# A nanobody against an acidic helix

A lone tyrosine stands among glutamates, lysines and small alanines on the helical surface we are looking at today. It belongs to our target, an HMG box domain-containing protein from Oikopleura dioica, and our binder is a nanobody. Every structure and every effect on binding here is a computational prediction, with nothing measured.

The target: MGRAKKDPNAPKRPQTAFFLFAADNRADAKKCLPEGSRVSEVAKKLGVMWKEVDAKTKEKYQSQAEENKAKYAEEMEAYRNSQAVTANDSE

The starting nanobody: QVQLVESGGGLVQAGGSLRLSCAASGIDFSKYQLAWYRQDPGKQRALVARISIGGNAVYDDSVKGRFTISRDNAKNTVHLQMNSLKPEDTAVYYCNALDLSTLRFYWGQGTQVTVSS

The two are predicted to dock like this:
């Protein structure tokens, strides 16, 4: 029974490099598809665009995702410290 | 067991330079994102500089152009070259390693940097 219920105040896990790319490119992907295309078809198009993107652009999003992971780790430490005051009893 | 050990801190006059070093045992730095943080009294630690596994560096705006982070994976070390130091750079500086798969931090014990006017 070591699992706690999810806390809505806990930091949210960081988005992947692909997700960051997709957020920036969703409108362009939609323009390549028929009007009214399903969300799944837009996602498929974004996946193709991501596989074909130049290496410099891919590295940009991967670097952003790494920065977001570091920020998440910072936020999690602050969150745990605020929740675990009694758990920090002296060793 | 993991241990990060900082060195190179001290007292320096404004305009001077220091080079901070951090050596690791128990982990292979080549697999970690590395960083330097600073802590002012009564505040949370703040990012100064970060360097990715691939060597891409990011800096706090207040230190851009003056500080340089670098890594030497063969020696299992990370460094912070601090040039054009200002009194506001005075703080305890901490070495930090982040495992990107577990999102777990390792911290050093800190080294004091004091910049006199």

We number each chain sequentially, without an antibody numbering scheme. At the outset, the binder's CDR3 lies against the target from K69 to E77, including that tyrosine, Y72. Framework residues Y37 and W107 hydrogen-bond to target E74 and E77. Each trial mutates the baseline, our best design so far.

## Across the three loops

We begin with S52→R in CDR2 and F105→W in CDR3, a pair predicted to underperform the baseline. S52 only grazes target E66, while F105 rests on A73, E74 and E77. Both replacements are bulkier and might crowd the helix, but the variant has no reliable pose to tell us.

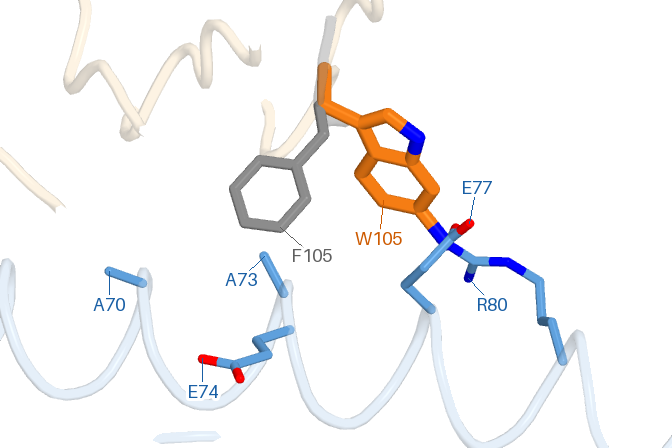
F105→W near target A70, A73, E74, E77 and R80, with the old side chain gray, the new one orange and the target blue. Each close-up shows one of several predicted models, with close polar atoms joined by dashes; only those that persist from model to model count as bonds in the text.

R50→F with S52→P, both in CDR2, also ranks below the baseline in the prediction. Phenylalanine cannot keep R50's salt bridge to target E74, and proline constrains the backbone. With the pose uncertain, either could be responsible.

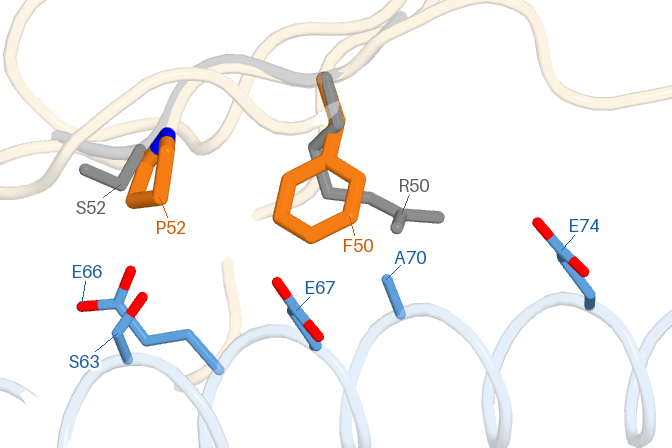
R50→F and S52→P laid onto the earlier pose, near target S63, E66, E67, A70 and E74.

Next come Q33→R in CDR1 and L103→V in CDR3, and we expect stronger binding. Q33 hydrogen-bonds to the backbone of target E66; arginine instead lies along E66 and forms a salt bridge with E67. Valine keeps leucine's contacts with K69 and Y72 and adds A73. Meanwhile, binder R50 leaves A70 and E74 for E67, and L100 gains a backbone hydrogen bond to K69. We cannot divide the credit, and both mutations join the baseline.

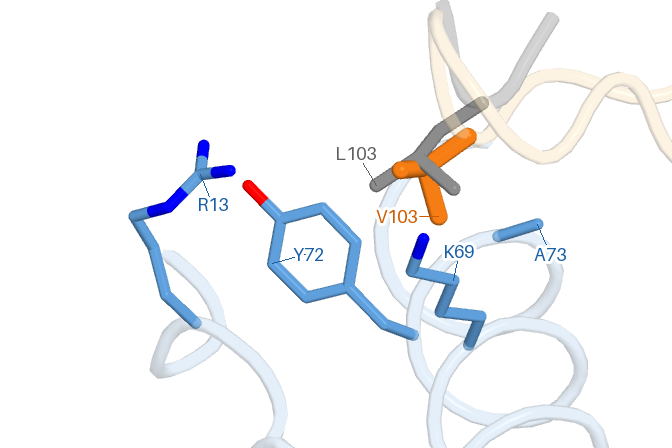
L103→V near target R13, K69, Y72 and A73.

Introducing G54→F in CDR2 produces a predicted gain in binding. Glycine makes no lasting contact, whereas the ring settles against target E59 and Q62, and binder R33 now reaches A70 too. Even polar side chains have carbon stems that a ring can cover, which probably helps here. We keep F54.

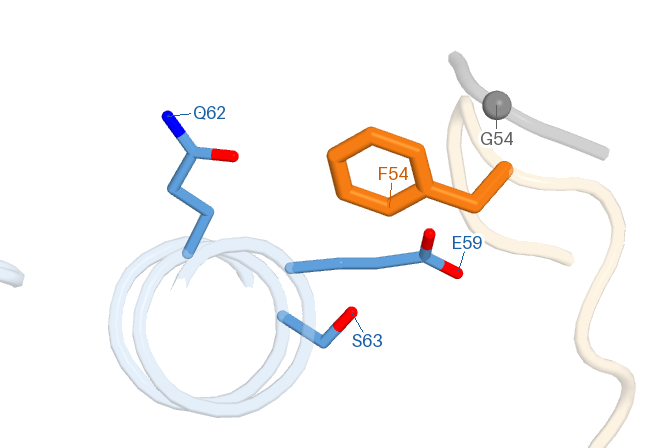
G54→F near target E59, Q62 and S63.

R33→F in CDR1 sharply weakens predicted binding. Arginine touches target E66 and A70 and pairs with E67, while the variant cannot be placed with confidence. A rigid ring with no hydrogen-bonding group seems poorly suited to these glutamates.

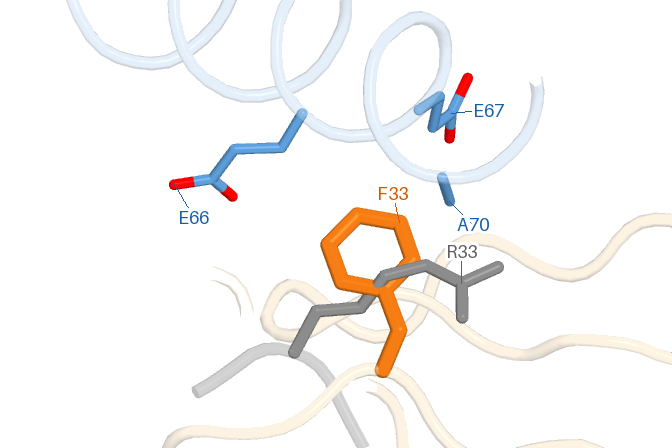
R33→F near target E66, E67 and A70.

## CDR3 and the neighboring CDR2

What V103→E with F105→I produces in the model is much weaker binding, with no dependable pose. V103 lies against target K69 and Y72, and F105 spans A70, A73, E74 and E77. Adding charge at one packing position and removing the ring from the other could each be costly.

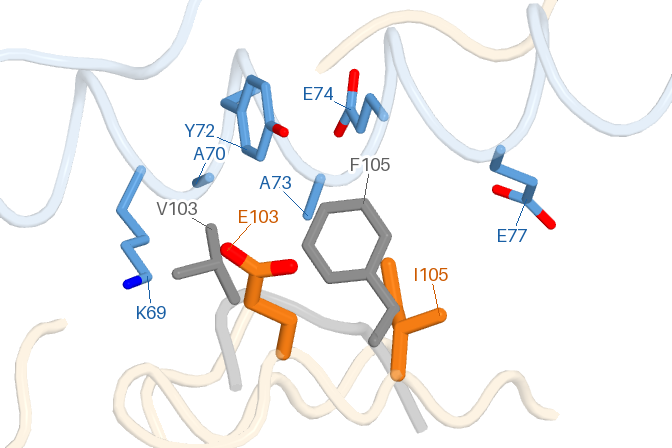
V103→E and F105→I near target K69, A70, Y72, A73, E74 and E77.

T102→I in CDR3 is predicted to match the baseline. Neither side chain stays in touch with the target, so the extra hydrophobic surface presumably has nothing to cover. T102 stays.

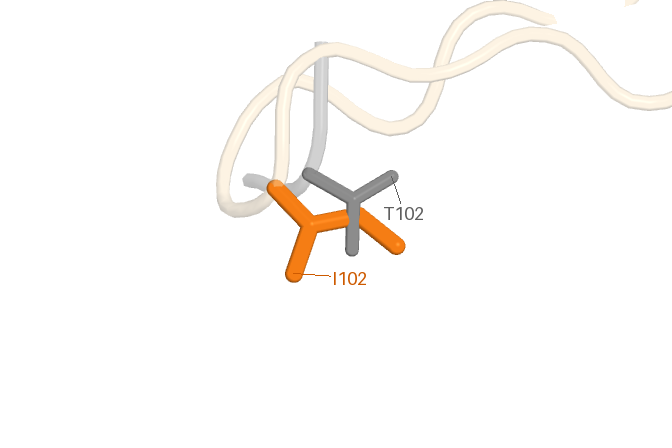
T102→I, with no target residue close enough to draw.

S52→T in CDR2 comes out level with the baseline in the prediction. Threonine sits more fully against target E66, and binder I53 joins it there. Added contact need not bring a gain, and we retain serine.

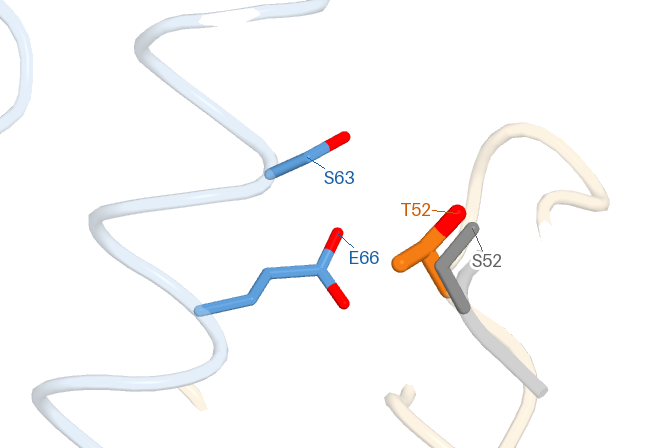
S52→T near target S63 and E66.

With F105→G, we expect far weaker binding. The ring covering target A70, A73, E74 and E77 disappears, and the pose becomes uncertain. Alanines leave room for a flat ring to approach a helix closely, so this mutation probably removes an anchor, and it may loosen CDR3 as well.

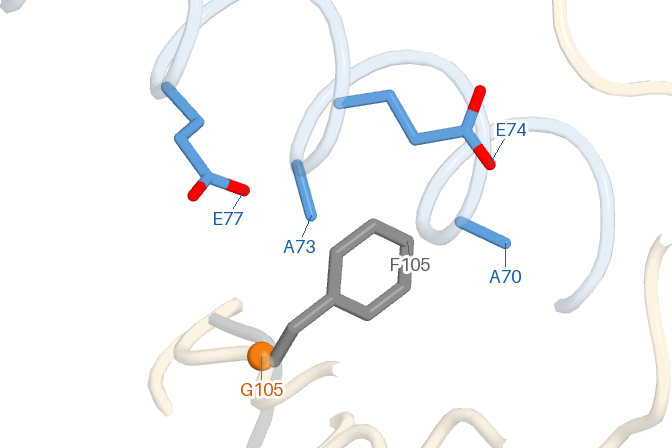
F105→G near target A70, A73, E74 and E77.

## Facing the central glutamates

Together, R50→K and S52→Y produce a large predicted loss. R50 now pairs with target E67, and lysine preserves its charge but not its geometry. Tyrosine adds considerable bulk where serine just brushes E66. No trustworthy pose emerges to distinguish these explanations.

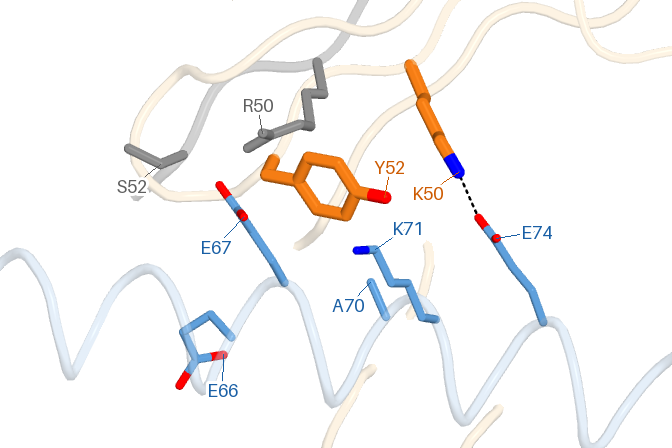
R50→K and S52→Y near target E66, E67, A70, K71 and E74.

R33→T strengthens predicted binding. Threonine gives up the E67 salt bridge and the A70 contact, but hydrogen-bonds to target E66 and lies against it. Binder R50 recovers A70 and its E74 salt bridge, and S52 gains a hydrogen bond to S63. Perhaps the two arginines were competing for space around E67. T33 enters the baseline.

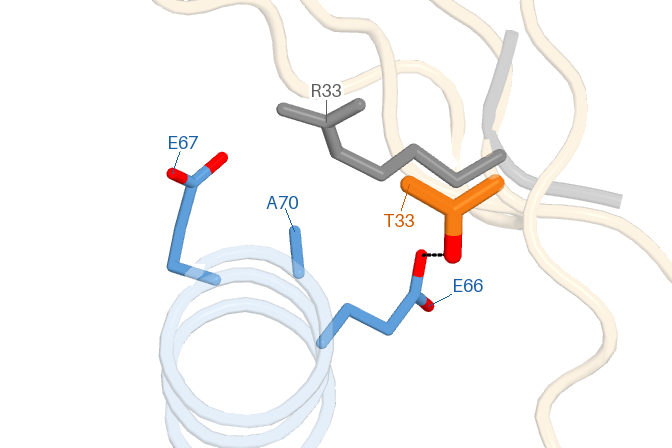
R33→T near target E66, E67 and A70.

R50→P with S52→K gives much weaker computed binding and no convincing pose. The pair removes R50's salt bridges to target E67 and E74, along with the serine that hydrogen-bonds to S63. Proline may also distort the strand, so the cause remains open.

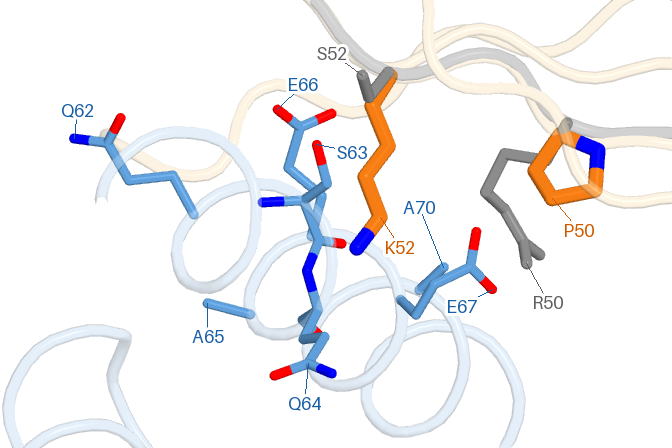
R50→P and S52→K laid onto the earlier pose, near target Q62, S63, E66, E67 and A70.

## Along CDR2 and out to the edges

I53→V is predicted to do about as well as the baseline. Both residues rest on target E66 and hydrogen-bond to it through their backbone, which needs no particular side chain. We stay with isoleucine.

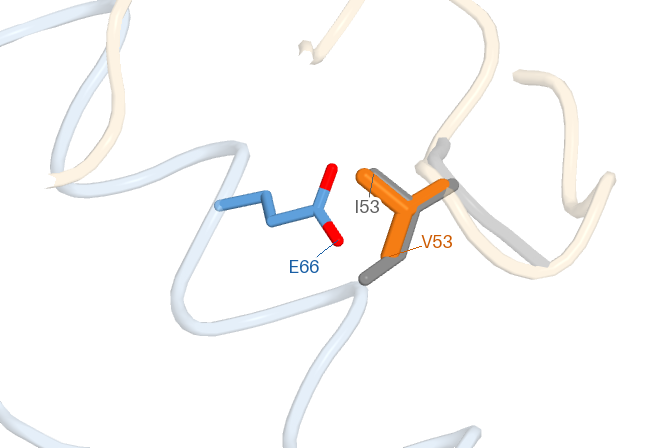
I53→V beside target E66.

The model places N56→S in CDR2, with R104→G in CDR3, level with the baseline. Serine loses asparagine's hydrogen bond to target S63, while glycine removes a positive charge near R80. These effects may cancel, or both may be small. Neither mutation is kept.

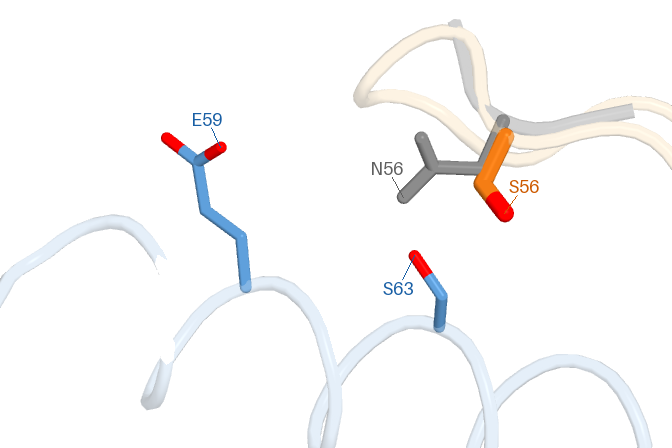
N56→S near target E59 and S63.

R50→N should, by prediction, make binding far weaker. Short, neutral asparagine cannot reproduce the salt bridges to target E67 and E74, and the model finds no settled pose. With threonine at binder position 33, this change likely leaves E67 without a positive partner.

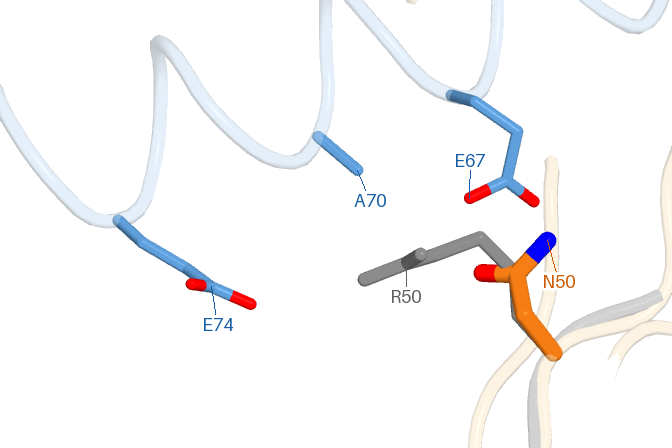
R50→N laid onto the earlier pose, near target E67, A70 and E74.

Introducing T33→R with R50→S produces a predicted gain. R33 again lies against target E66 and A70 and forms the E67 salt bridge. Serine gives up R50's salt bridges but hydrogen-bonds to E67. A short residue at 50 can thus be accommodated, plausibly because position 33 now supplies the charge. Both mutations carry forward.

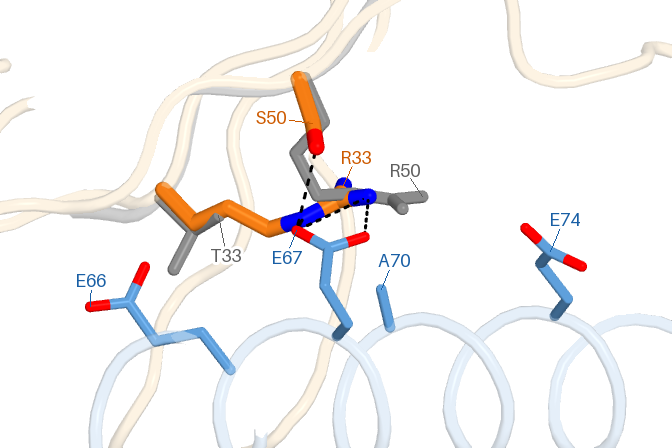
T33→R and R50→S near target E66, E67, A70 and E74.

N56→Y with R104→D leaves predicted binding essentially unaltered. Tyrosine trades the hydrogen bond to target S63 for packing against E59, K60 and S63. Aspartate removes the like-charge pairing with R80 but hardly reaches it. The baseline stands.

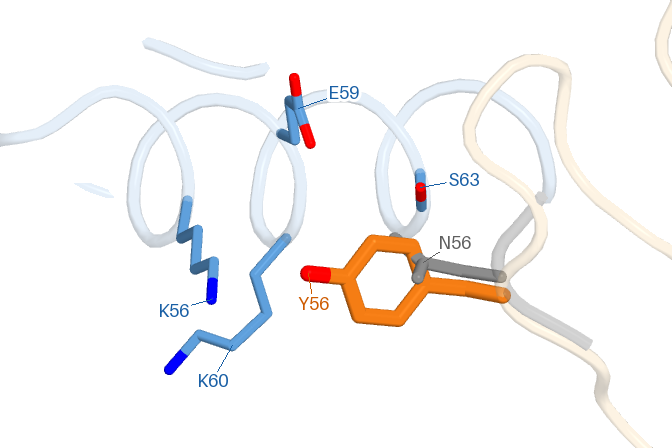
N56→Y near target K56, E59, K60 and S63.

## The whole interface

Our best design carries Q33→R, R50→S, G54→F and L103→V. It is predicted to bind far better than the starting nanobody, with a confidently modelled interface.

Its sequence: QVQLVESGGGLVQAGGSLRLSCAASGIDFSKYRLAWYRQDPGKQRALVASISIFGNAVYDDSVKGRFTISRDNAKNTVHLQMNSLKPEDTAVYYCNALDLSTVRFYWGQGTQVTVSS

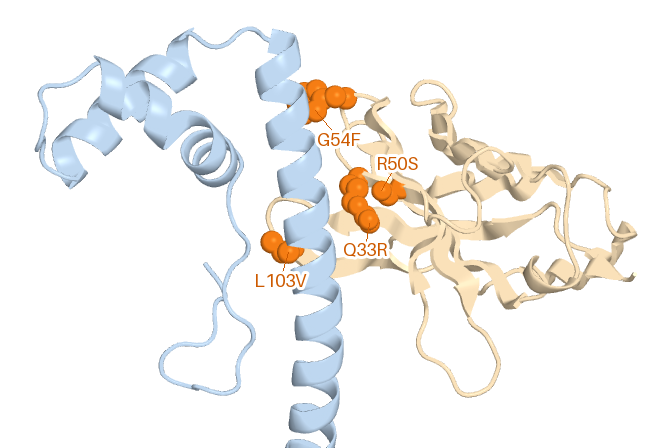
The final complex, with the target pale blue, the binder pale orange and side chains that differ from the start as orange spheres.

So what does this target want? The predictions favor phenylalanine at both ends of the site: binder F54 against target E59 and Q62, and F105 across A70, A73, E74 and E77. Between them, the best design uses aliphatic L98, L100 and V103 around target K69, with V103 also meeting Y72. Framework Y37 and W107 keep their hydrogen bonds to E74 and E77, though no trial tests them.

At target E67, the predictions favor one arginine with a small polar partner, ideally R33 with S50, with T33 and R50 the runner-up. Serine or threonine suits binder position 52, while the changes tried at 53, 56, 102 and 104 make little net difference.

They argue against phenylalanine at 33, stripping the side chain from 105, and leaving both 33 and 50 uncharged. Bulk or proline at 52 and glutamate at 103 also deserve caution, though each appears only alongside another mutation.